# Mutating a minibinder against a STAS/SEC14 domain protein

The starting design is an 89-residue minibinder with three helices, and its target is a STAS/SEC14 domain-containing protein from Flavobacteriaceae. All structures and binding effects here are computer predictions, not measurements.

Target sequence: MKLEDSPLIKDCFVKISEPFGNFYIFEKFVISEIAEGVHFDWSKASCLIEKVYQYFGSRDVDINYISNRVHSYSVNAQDWLKFYKERHKLARVAVVAYEEKGLLSVKIEKMFSKSKYKTFHTLDNAVKWAAQ

Starting binder: QDLYADDEEEARLDEELDLDDPDHAVLRVEMMVRAMRRFIERVQSHPKGTPAMVREARSHLAVLEAELEVVRVERDAWRAAGGVSKRLQ

Modelled complex:
Amino acid sequence: MKLEDSPLIKDCFVKISEPFGNFYIFEKFVISEIAEGVHFDWSKASCLIEKVYQYFGSRDVDINYISNRVHSYSVNAQDWLKFYKERHKLARVAVVAYEEKGLLSVKIEKMFSKSKYKTFHTLDNAVKWAAQ
Amino acid sequence: QDLYADDEEEARLDEELDLDDPDHAVLRVEMMVRAMRRFIERVQSHPKGTPAMVREARSHLAVLEAELEVVRVERDAWRAAGGVSKRLQ
Repeated sequence: MKLEDSPLIKDCFVKISEPFGNFYIFEKFVISEIAEGVHFDWSKASCLIEKVYQYFGSRDVDINYISNRVHSYSVNAQDWLKFYKERHKLARVAVVAYEEKGLLSVKIEKMFSKSKYKTFHTLDNAVKWAAQ
Repeated sequence: QDLYADDEEEARLDEELDLDDPDHAVLRVEMMVRAMRRFIERVQSHPKGTPAMVREARSHLAVLEAELEVVRVERDAWRAAGGVSKRLQ
């Protein structure tokens, strides 16, 4: 389910709209909804990271990440290594997957992640886990 | 039978390690490499596994293996300079 069709949208602090997707800042996490057909790579991730830091006014941000995969897109899984080399803080990554087609990518991404990485079938369960 | 279920090596990726400790950084990447190797084996034996999936996973395995070499070199240099690890779990 798209975030904007969920009651959860009421708790959103700000929406960041980019050509490659929509990103929603909450108190304890960011929810992403990447656009159909995008290749999500380090340049796009860097753009998001800097905007999150600009919103909070600090790089010392203790929030988690939820990827709500309502569209089909590809991820450069290897770019997770670049993320961790820049020493960004990220304790938990949740992925909400609705189709079997995307599960190979999710499995591979987990193996590049240094965060706790879990897959969910509903946005609500991902939010509960990521808010901890 | 679930192709994407976590096995024992993949479940260990949730273990908390101090990644500022070079010994822990090496251990983490070793765990990633083992998890990917076991996944490739599972794909090769699974009814839903395809040669294209194996090729994709192996290309990622090569990247992890290169990263393992990098972190081992860094760990060895740190030890040569007198670095001492916290006890591993």

The binder's second and third helices lie against a target helix bearing Leu104, Lys107, Ile108, Met111 and Phe112, and the third also reaches the target's Gln78, Leu81 and Lys85. Acidic binder residues pair with lysines and an arginine around this patch. Each variant is made from, and compared with, the incumbent: the best design so far.

## Glu10Leu

Glu10, in the binder's first helix, touches target Met111 and forms a salt bridge with Lys107. Is there any binding benefit from Glu10Leu?

Result: None; it is a large predicted liability. Leucine finds no lasting contact, and binder Tyr4 and Asp6 lose polar bonds to Lys107. Removing the charge probably unsettles the network around that lysine.

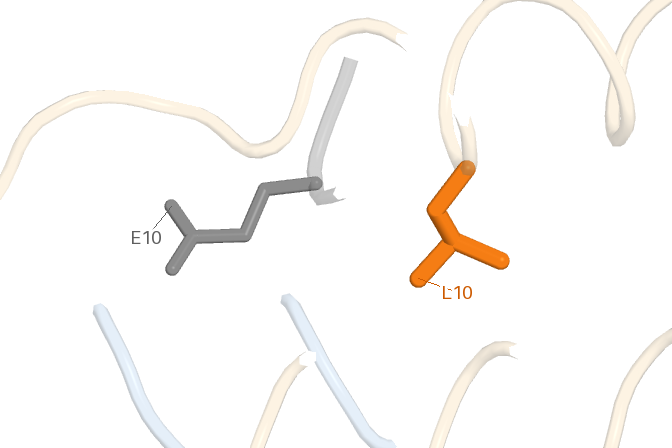
Glu10Leu, with the old binder overlaid on the new pose and no target residue near enough to draw; close-ups show old side chains gray, new ones orange and target residues blue. Here and below, any dashes link polar atoms that lie close in one sampled model; only those that persist from model to model count as bonds in the text.

## Phe39Met

Phe39, in the binder's second helix, rests against target Leu104, Lys107 and Met111. Imagine a binder differing only by Phe39Met: how would its affinity compare?

Result: Much lower predicted affinity. Methionine reaches Ile108 but leaves Lys107, as does binder Tyr4. A flexible chain seems a poor substitute for the flat ring.

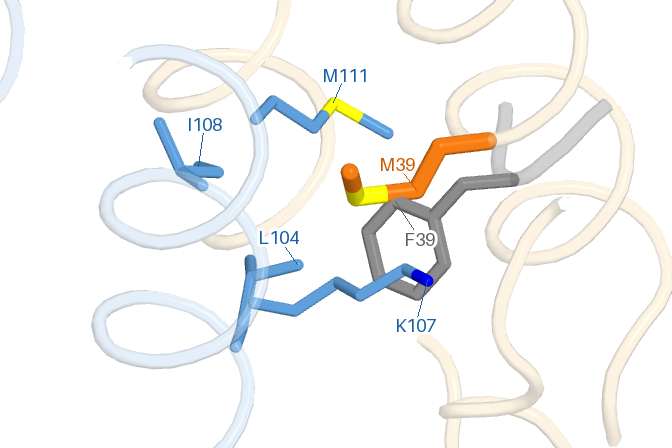
Phe39Met with target Leu104, Lys107, Ile108 and Met111.

## Met36Asn

Met36, in the same binder helix, contacts target Ile108 and Met111. Does the Met36Asn variant gain or lose affinity?

Result: It loses heavily in the prediction, and its placement on the target is uncertain. A short, polar amide is probably ill suited to these greasy neighbors.

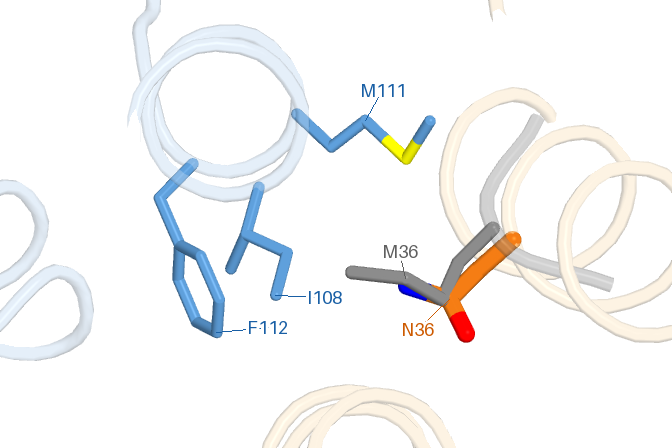
Met36Asn overlaid on the earlier pose, with target Ile108, Met111 and Phe112.

## Tyr4Asn

Tyr4, in the binder's opening loop, lies against target Leu103, Leu104 and Lys107, with a backbone hydrogen bond to that lysine. Does Tyr4Asn outperform the incumbent?

Result: No, it is predicted to bind far worse, with no dependable pose. Losing the ring may deprive the loop of its hydrophobic anchor.

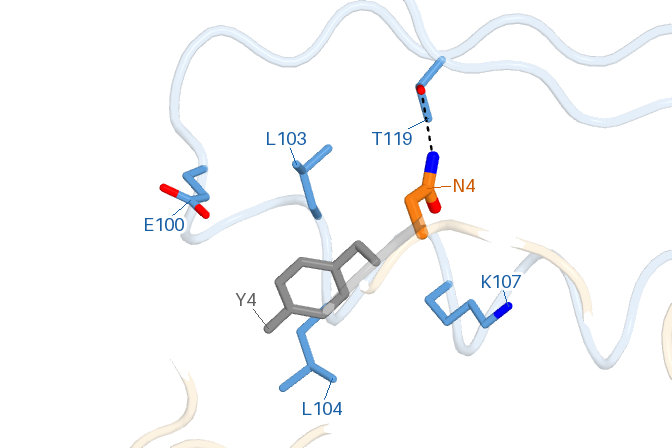
Tyr4Asn with target Glu100, Leu103, Leu104, Lys107 and Thr119.

## Arg42Glu

Arg42, in the binder's second helix, puts a positive charge near target Lys107. Is Arg42Glu likely to make the binder stickier?

Result: No, it is expected to be far less sticky. Glutamate makes no lasting contact, while binder Tyr4 and Asp6 lose interactions with Lys107. Perhaps the arginine helps position the binder's acidic opening segment, despite the apparent repulsion.

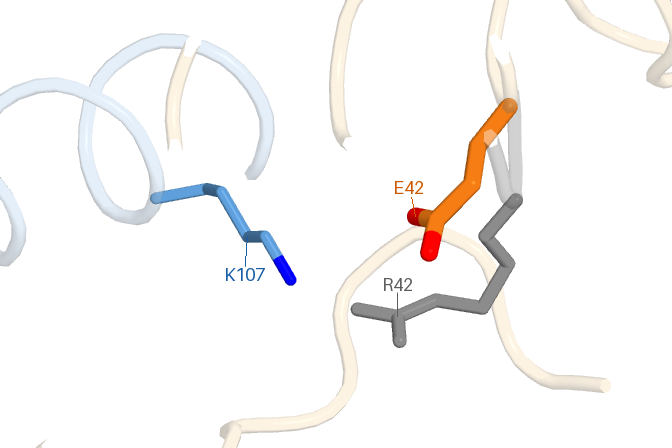
Arg42Glu with target Lys107.

## Asp14Asn

Asp14, in the binder's first helix, only grazes target Lys116 and Tyr117. Does Asp14Asn bring any binding benefit?

Result: Yes, a predicted benefit, and this variant becomes the incumbent. Asn14 hydrogen-bonds to the backbone of target Ser113 and settles against Lys114, adding a backbone hydrogen bond there. Binder Leu17 and Arg28 gain backbone-mediated bonds to Lys114 and Phe112 respectively, although Glu10 lets go of Lys107 and Tyr4 loses its hydrogen bond. Unlike a carboxylate, the amide can donate hydrogen bonds, which probably suits this target loop.

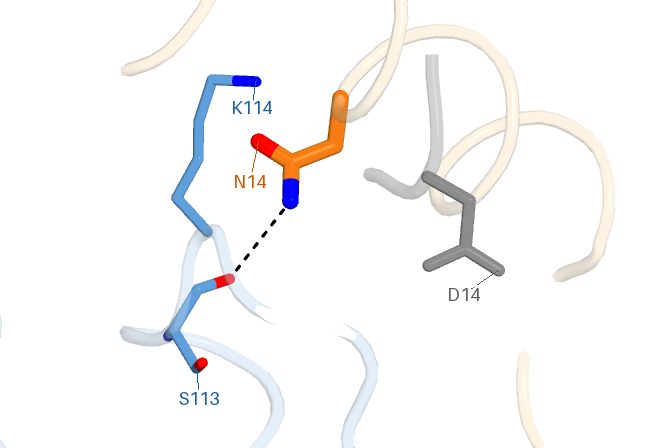
Asp14Asn with target Ser113 and Lys114, the old binder overlaid on the new pose.

## Met36Tyr

Binder Met36 now leans on target Met111. How would affinity compare if Met36Tyr were the only change?

Result: Predicted affinity is much lower. Tyrosine touches Lys107, Ile108 and Met111, but binder Asn14 and Leu17 lose their hydrogen bonds to Lys114. Since asparagine also fares badly, the site seems to want a pliable, nonpolar chain of moderate size.

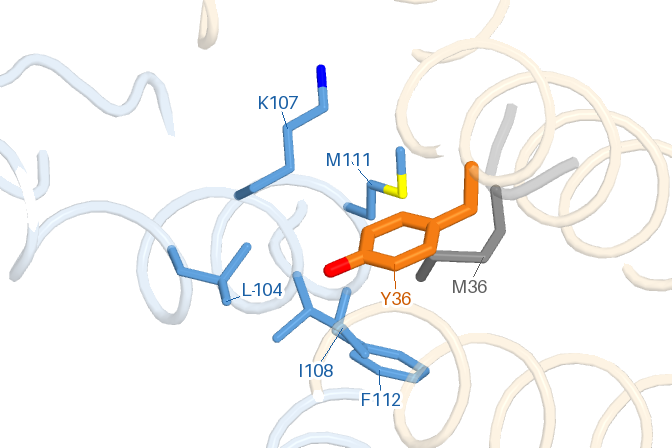
Met36Tyr with target Leu104, Lys107, Ile108, Met111 and Phe112.

## Tyr4Ala

Binder Tyr4 still covers target Leu103, Leu104 and Lys107. Does Tyr4Ala gain or lose affinity?

Result: It suffers a large computed loss. Alanine has no stable hold, and binder Ala5 loses its backbone hydrogen bond to Lys107. Both smaller replacements suggest that the ring secures this loop.

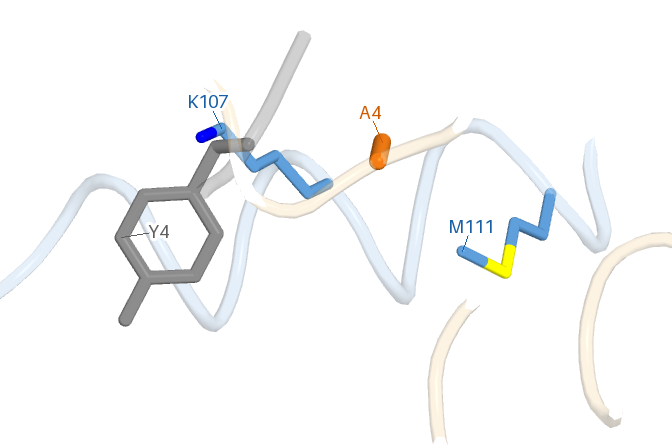
Tyr4Ala with target Lys107 and Met111, the old binder overlaid on the new pose.

## Glu67Leu

Glu67, in the binder's third helix, touches target Leu81 and pairs with Lys85. Does the Glu67Leu variant bind better than the incumbent?

Result: No, it underperforms badly in the prediction and cannot be placed reliably. Leucine might suit Leu81, but it cannot form the salt bridge that probably steadies this end of the interface.

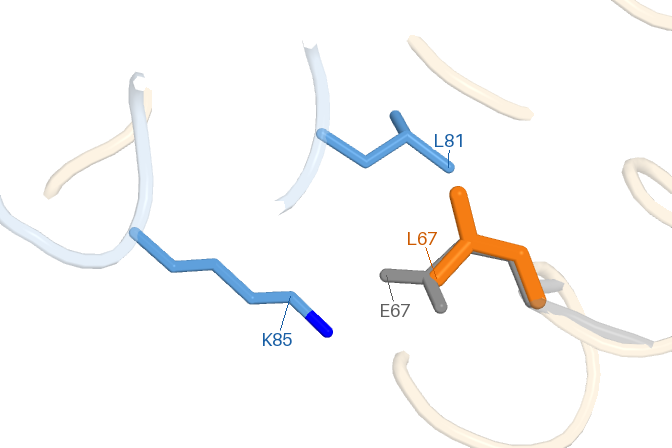
Glu67Leu overlaid on the earlier pose, with target Leu81 and Lys85.

## Phe39Tyr

Binder Phe39 keeps its place against target Leu104, Lys107 and Met111. Is Phe39Tyr likely to make the binder stickier?

Result: No, the predicted grip is far weaker. The ring trades Leu104 for Ile108, which binder Glu56 no longer touches. Methionine makes a similar shift, suggesting a fit specific to phenylalanine, with little tolerance even for a hydroxyl.

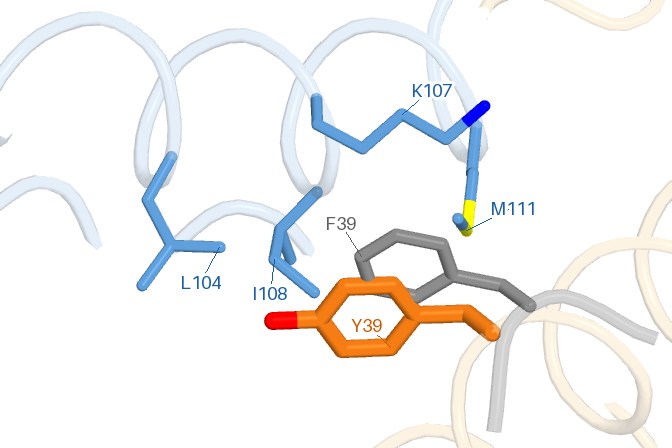
Phe39Tyr with target Leu104, Lys107, Ile108 and Met111.

## Leu19Gln

Leu19, in the loop after the binder's first helix, nestles against target Tyr84 and Lys114. Any binding benefit from Leu19Gln?

Result: None; it is a predicted liability. Glutamine merely brushes Tyr84, Arg87 and Lys114, and the hydrogen bonds from binder Asn14 and Leu17 disappear. Leucine's nonpolar contact probably holds them in register.

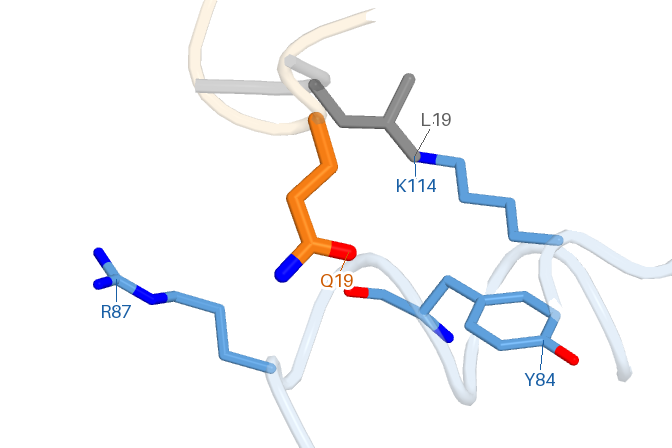
Leu19Gln with target Tyr84, Arg87 and Lys114.

## Leu64Phe

Leu64, in the binder's third helix, meets target Phe112. Imagine the incumbent with just Leu64Phe: how would its affinity compare?

Result: The modelled affinity is far lower. The ring gives up Phe112 and only skims Trp80, Leu81 and Ile108, while contacts shift elsewhere. It is probably too bulky for leucine's place.

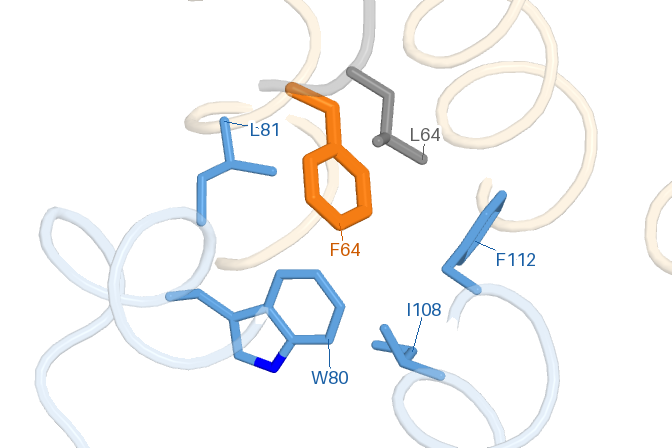
Leu64Phe with target Trp80, Leu81, Ile108 and Phe112.

## Glu56Val

Glu56, also in the binder's third helix, sits against target Ile108. Does Glu56Val gain or lose affinity?

Result: It gains predicted affinity and becomes the incumbent, retaining Asn14. Valine contacts Leu104 instead. The glutamate had no salt bridge to lose, and a small nonpolar group likely suits this hydrophobic surface better.

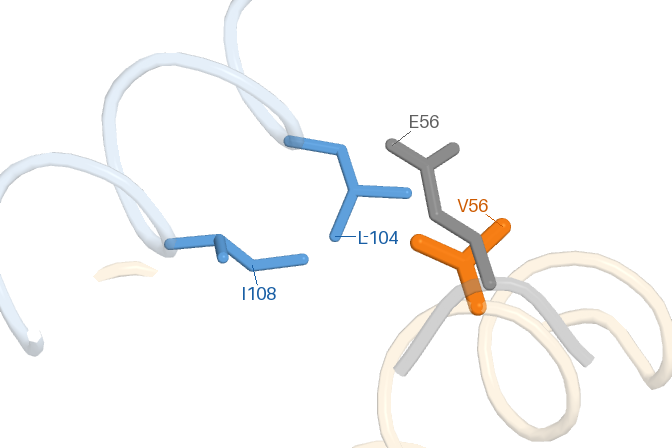
Glu56Val with target Leu104 and Ile108.

## Glu15Pro

Glu15, in the binder's first helix, now forms a salt bridge with target Lys116. Does Glu15Pro outperform the incumbent?

Result: No, its computed binding is much worse. The bridge vanishes, as do binder Asn14's hydrogen bonds, and new salt bridges elsewhere do not compensate. Proline removes the charge and probably distorts the helix too.

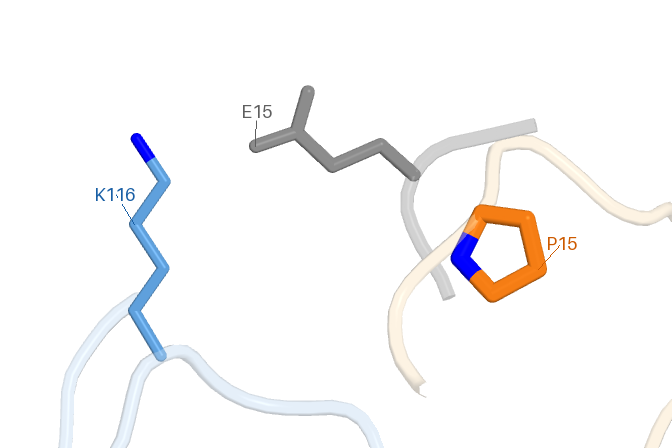
Glu15Pro with target Lys116.

## Ala11Glu

Ala11, in the binder's first helix, has no lasting target contact. Is Ala11Glu likely to make the binder stickier?

Result: No, predicted binding is about unchanged, and Ala11 stays. Glutamate does form a salt bridge with target Lys110, but that lysine already pairs with binder Asp6, so another partner may add little.

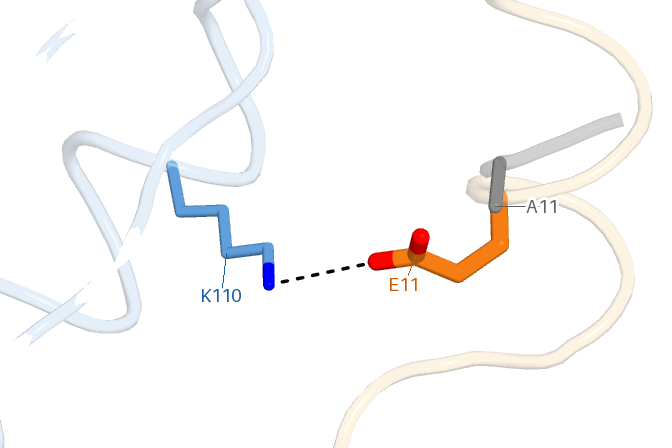
Ala11Glu with target Lys110.

## Asp6Lys

Asp6, in the binder's opening loop, pairs with target Lys110. Is there any binding benefit from Asp6Lys?

Result: None; predicted binding weakens. The new lysine loses that bridge and only brushes target Lys107. Positive charge is probably unwelcome at this spot between lysines.

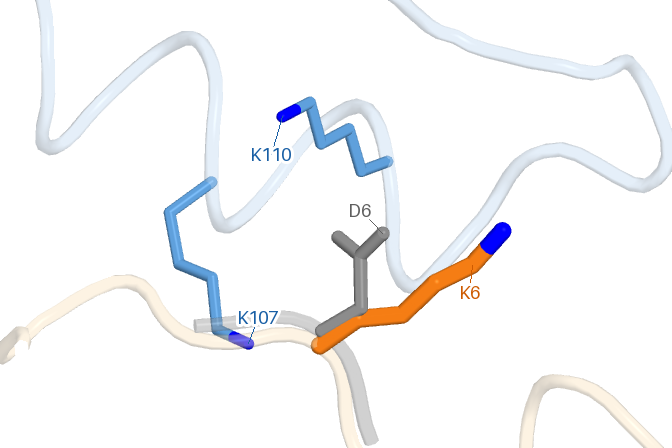
Asp6Lys with target Lys107 and Lys110.

## His60Trp

His60, in the binder's third helix, touches target Ile108 and Phe112. How would a binder differing only by His60Trp compare in affinity?

Result: Its predicted affinity is much lower. Tryptophan keeps those contacts and adds Asn76, Ala77 and Trp80, while binder Glu10 leaves Met111. The contacts do not readily explain so large a drop, though crowding is possible.

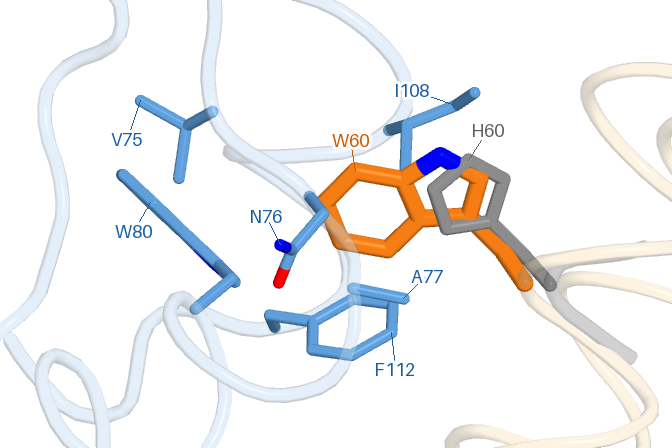
His60Trp with target Val75, Asn76, Ala77, Trp80, Ile108 and Phe112.

## The final design

The best design overall carries Asp14Asn/Glu56Val. It is predicted to bind far better than the start, with a confidently modelled interface.

Final binder: QDLYADDEEEARLNEELDLDDPDHAVLRVEMMVRAMRRFIERVQSHPKGTPAMVRVARSHLAVLEAELEVVRVERDAWRAAGGVSKRLQ

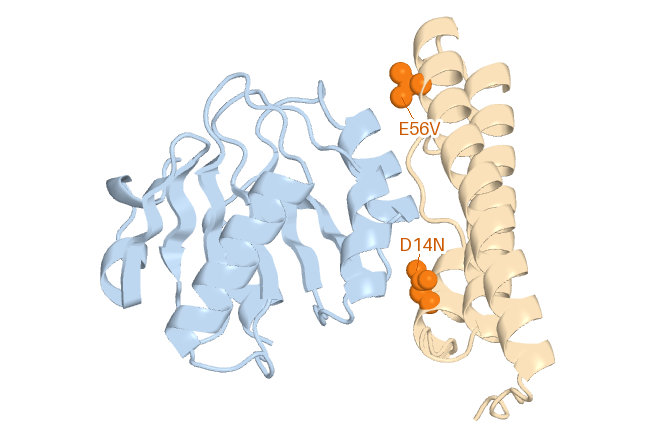
The final complex, target pale blue and binder pale orange, with the Asp14Asn/Glu56Val side chains as orange spheres.

## What this target wants from a binder

The predictions favor a closely fitted, largely nonpolar face over the target helix running from Leu103 to Phe112. On the binder, that means tyrosine at 4, methionine at 36, phenylalanine at 39, valine at 56, histidine at 60 and leucine at 64. At the target's Ser113–Lys114 loop, they favor a hydrogen-bonding amide at binder position 14, supported by Leu19.

Around the rim, they favor keeping binder Asp6, Glu15 and Glu67 opposite target Lys110, Lys116 and Lys85. They also favor retaining Glu10 and Arg42, even though Arg42 sits near a like charge.

They disfavor shrinking Tyr4, putting polar side chains at 19 or 36, adding bulk at 36, 39, 60 or 64, and placing proline at 15. Extra contacts or an extra salt bridge do not by themselves improve predicted binding.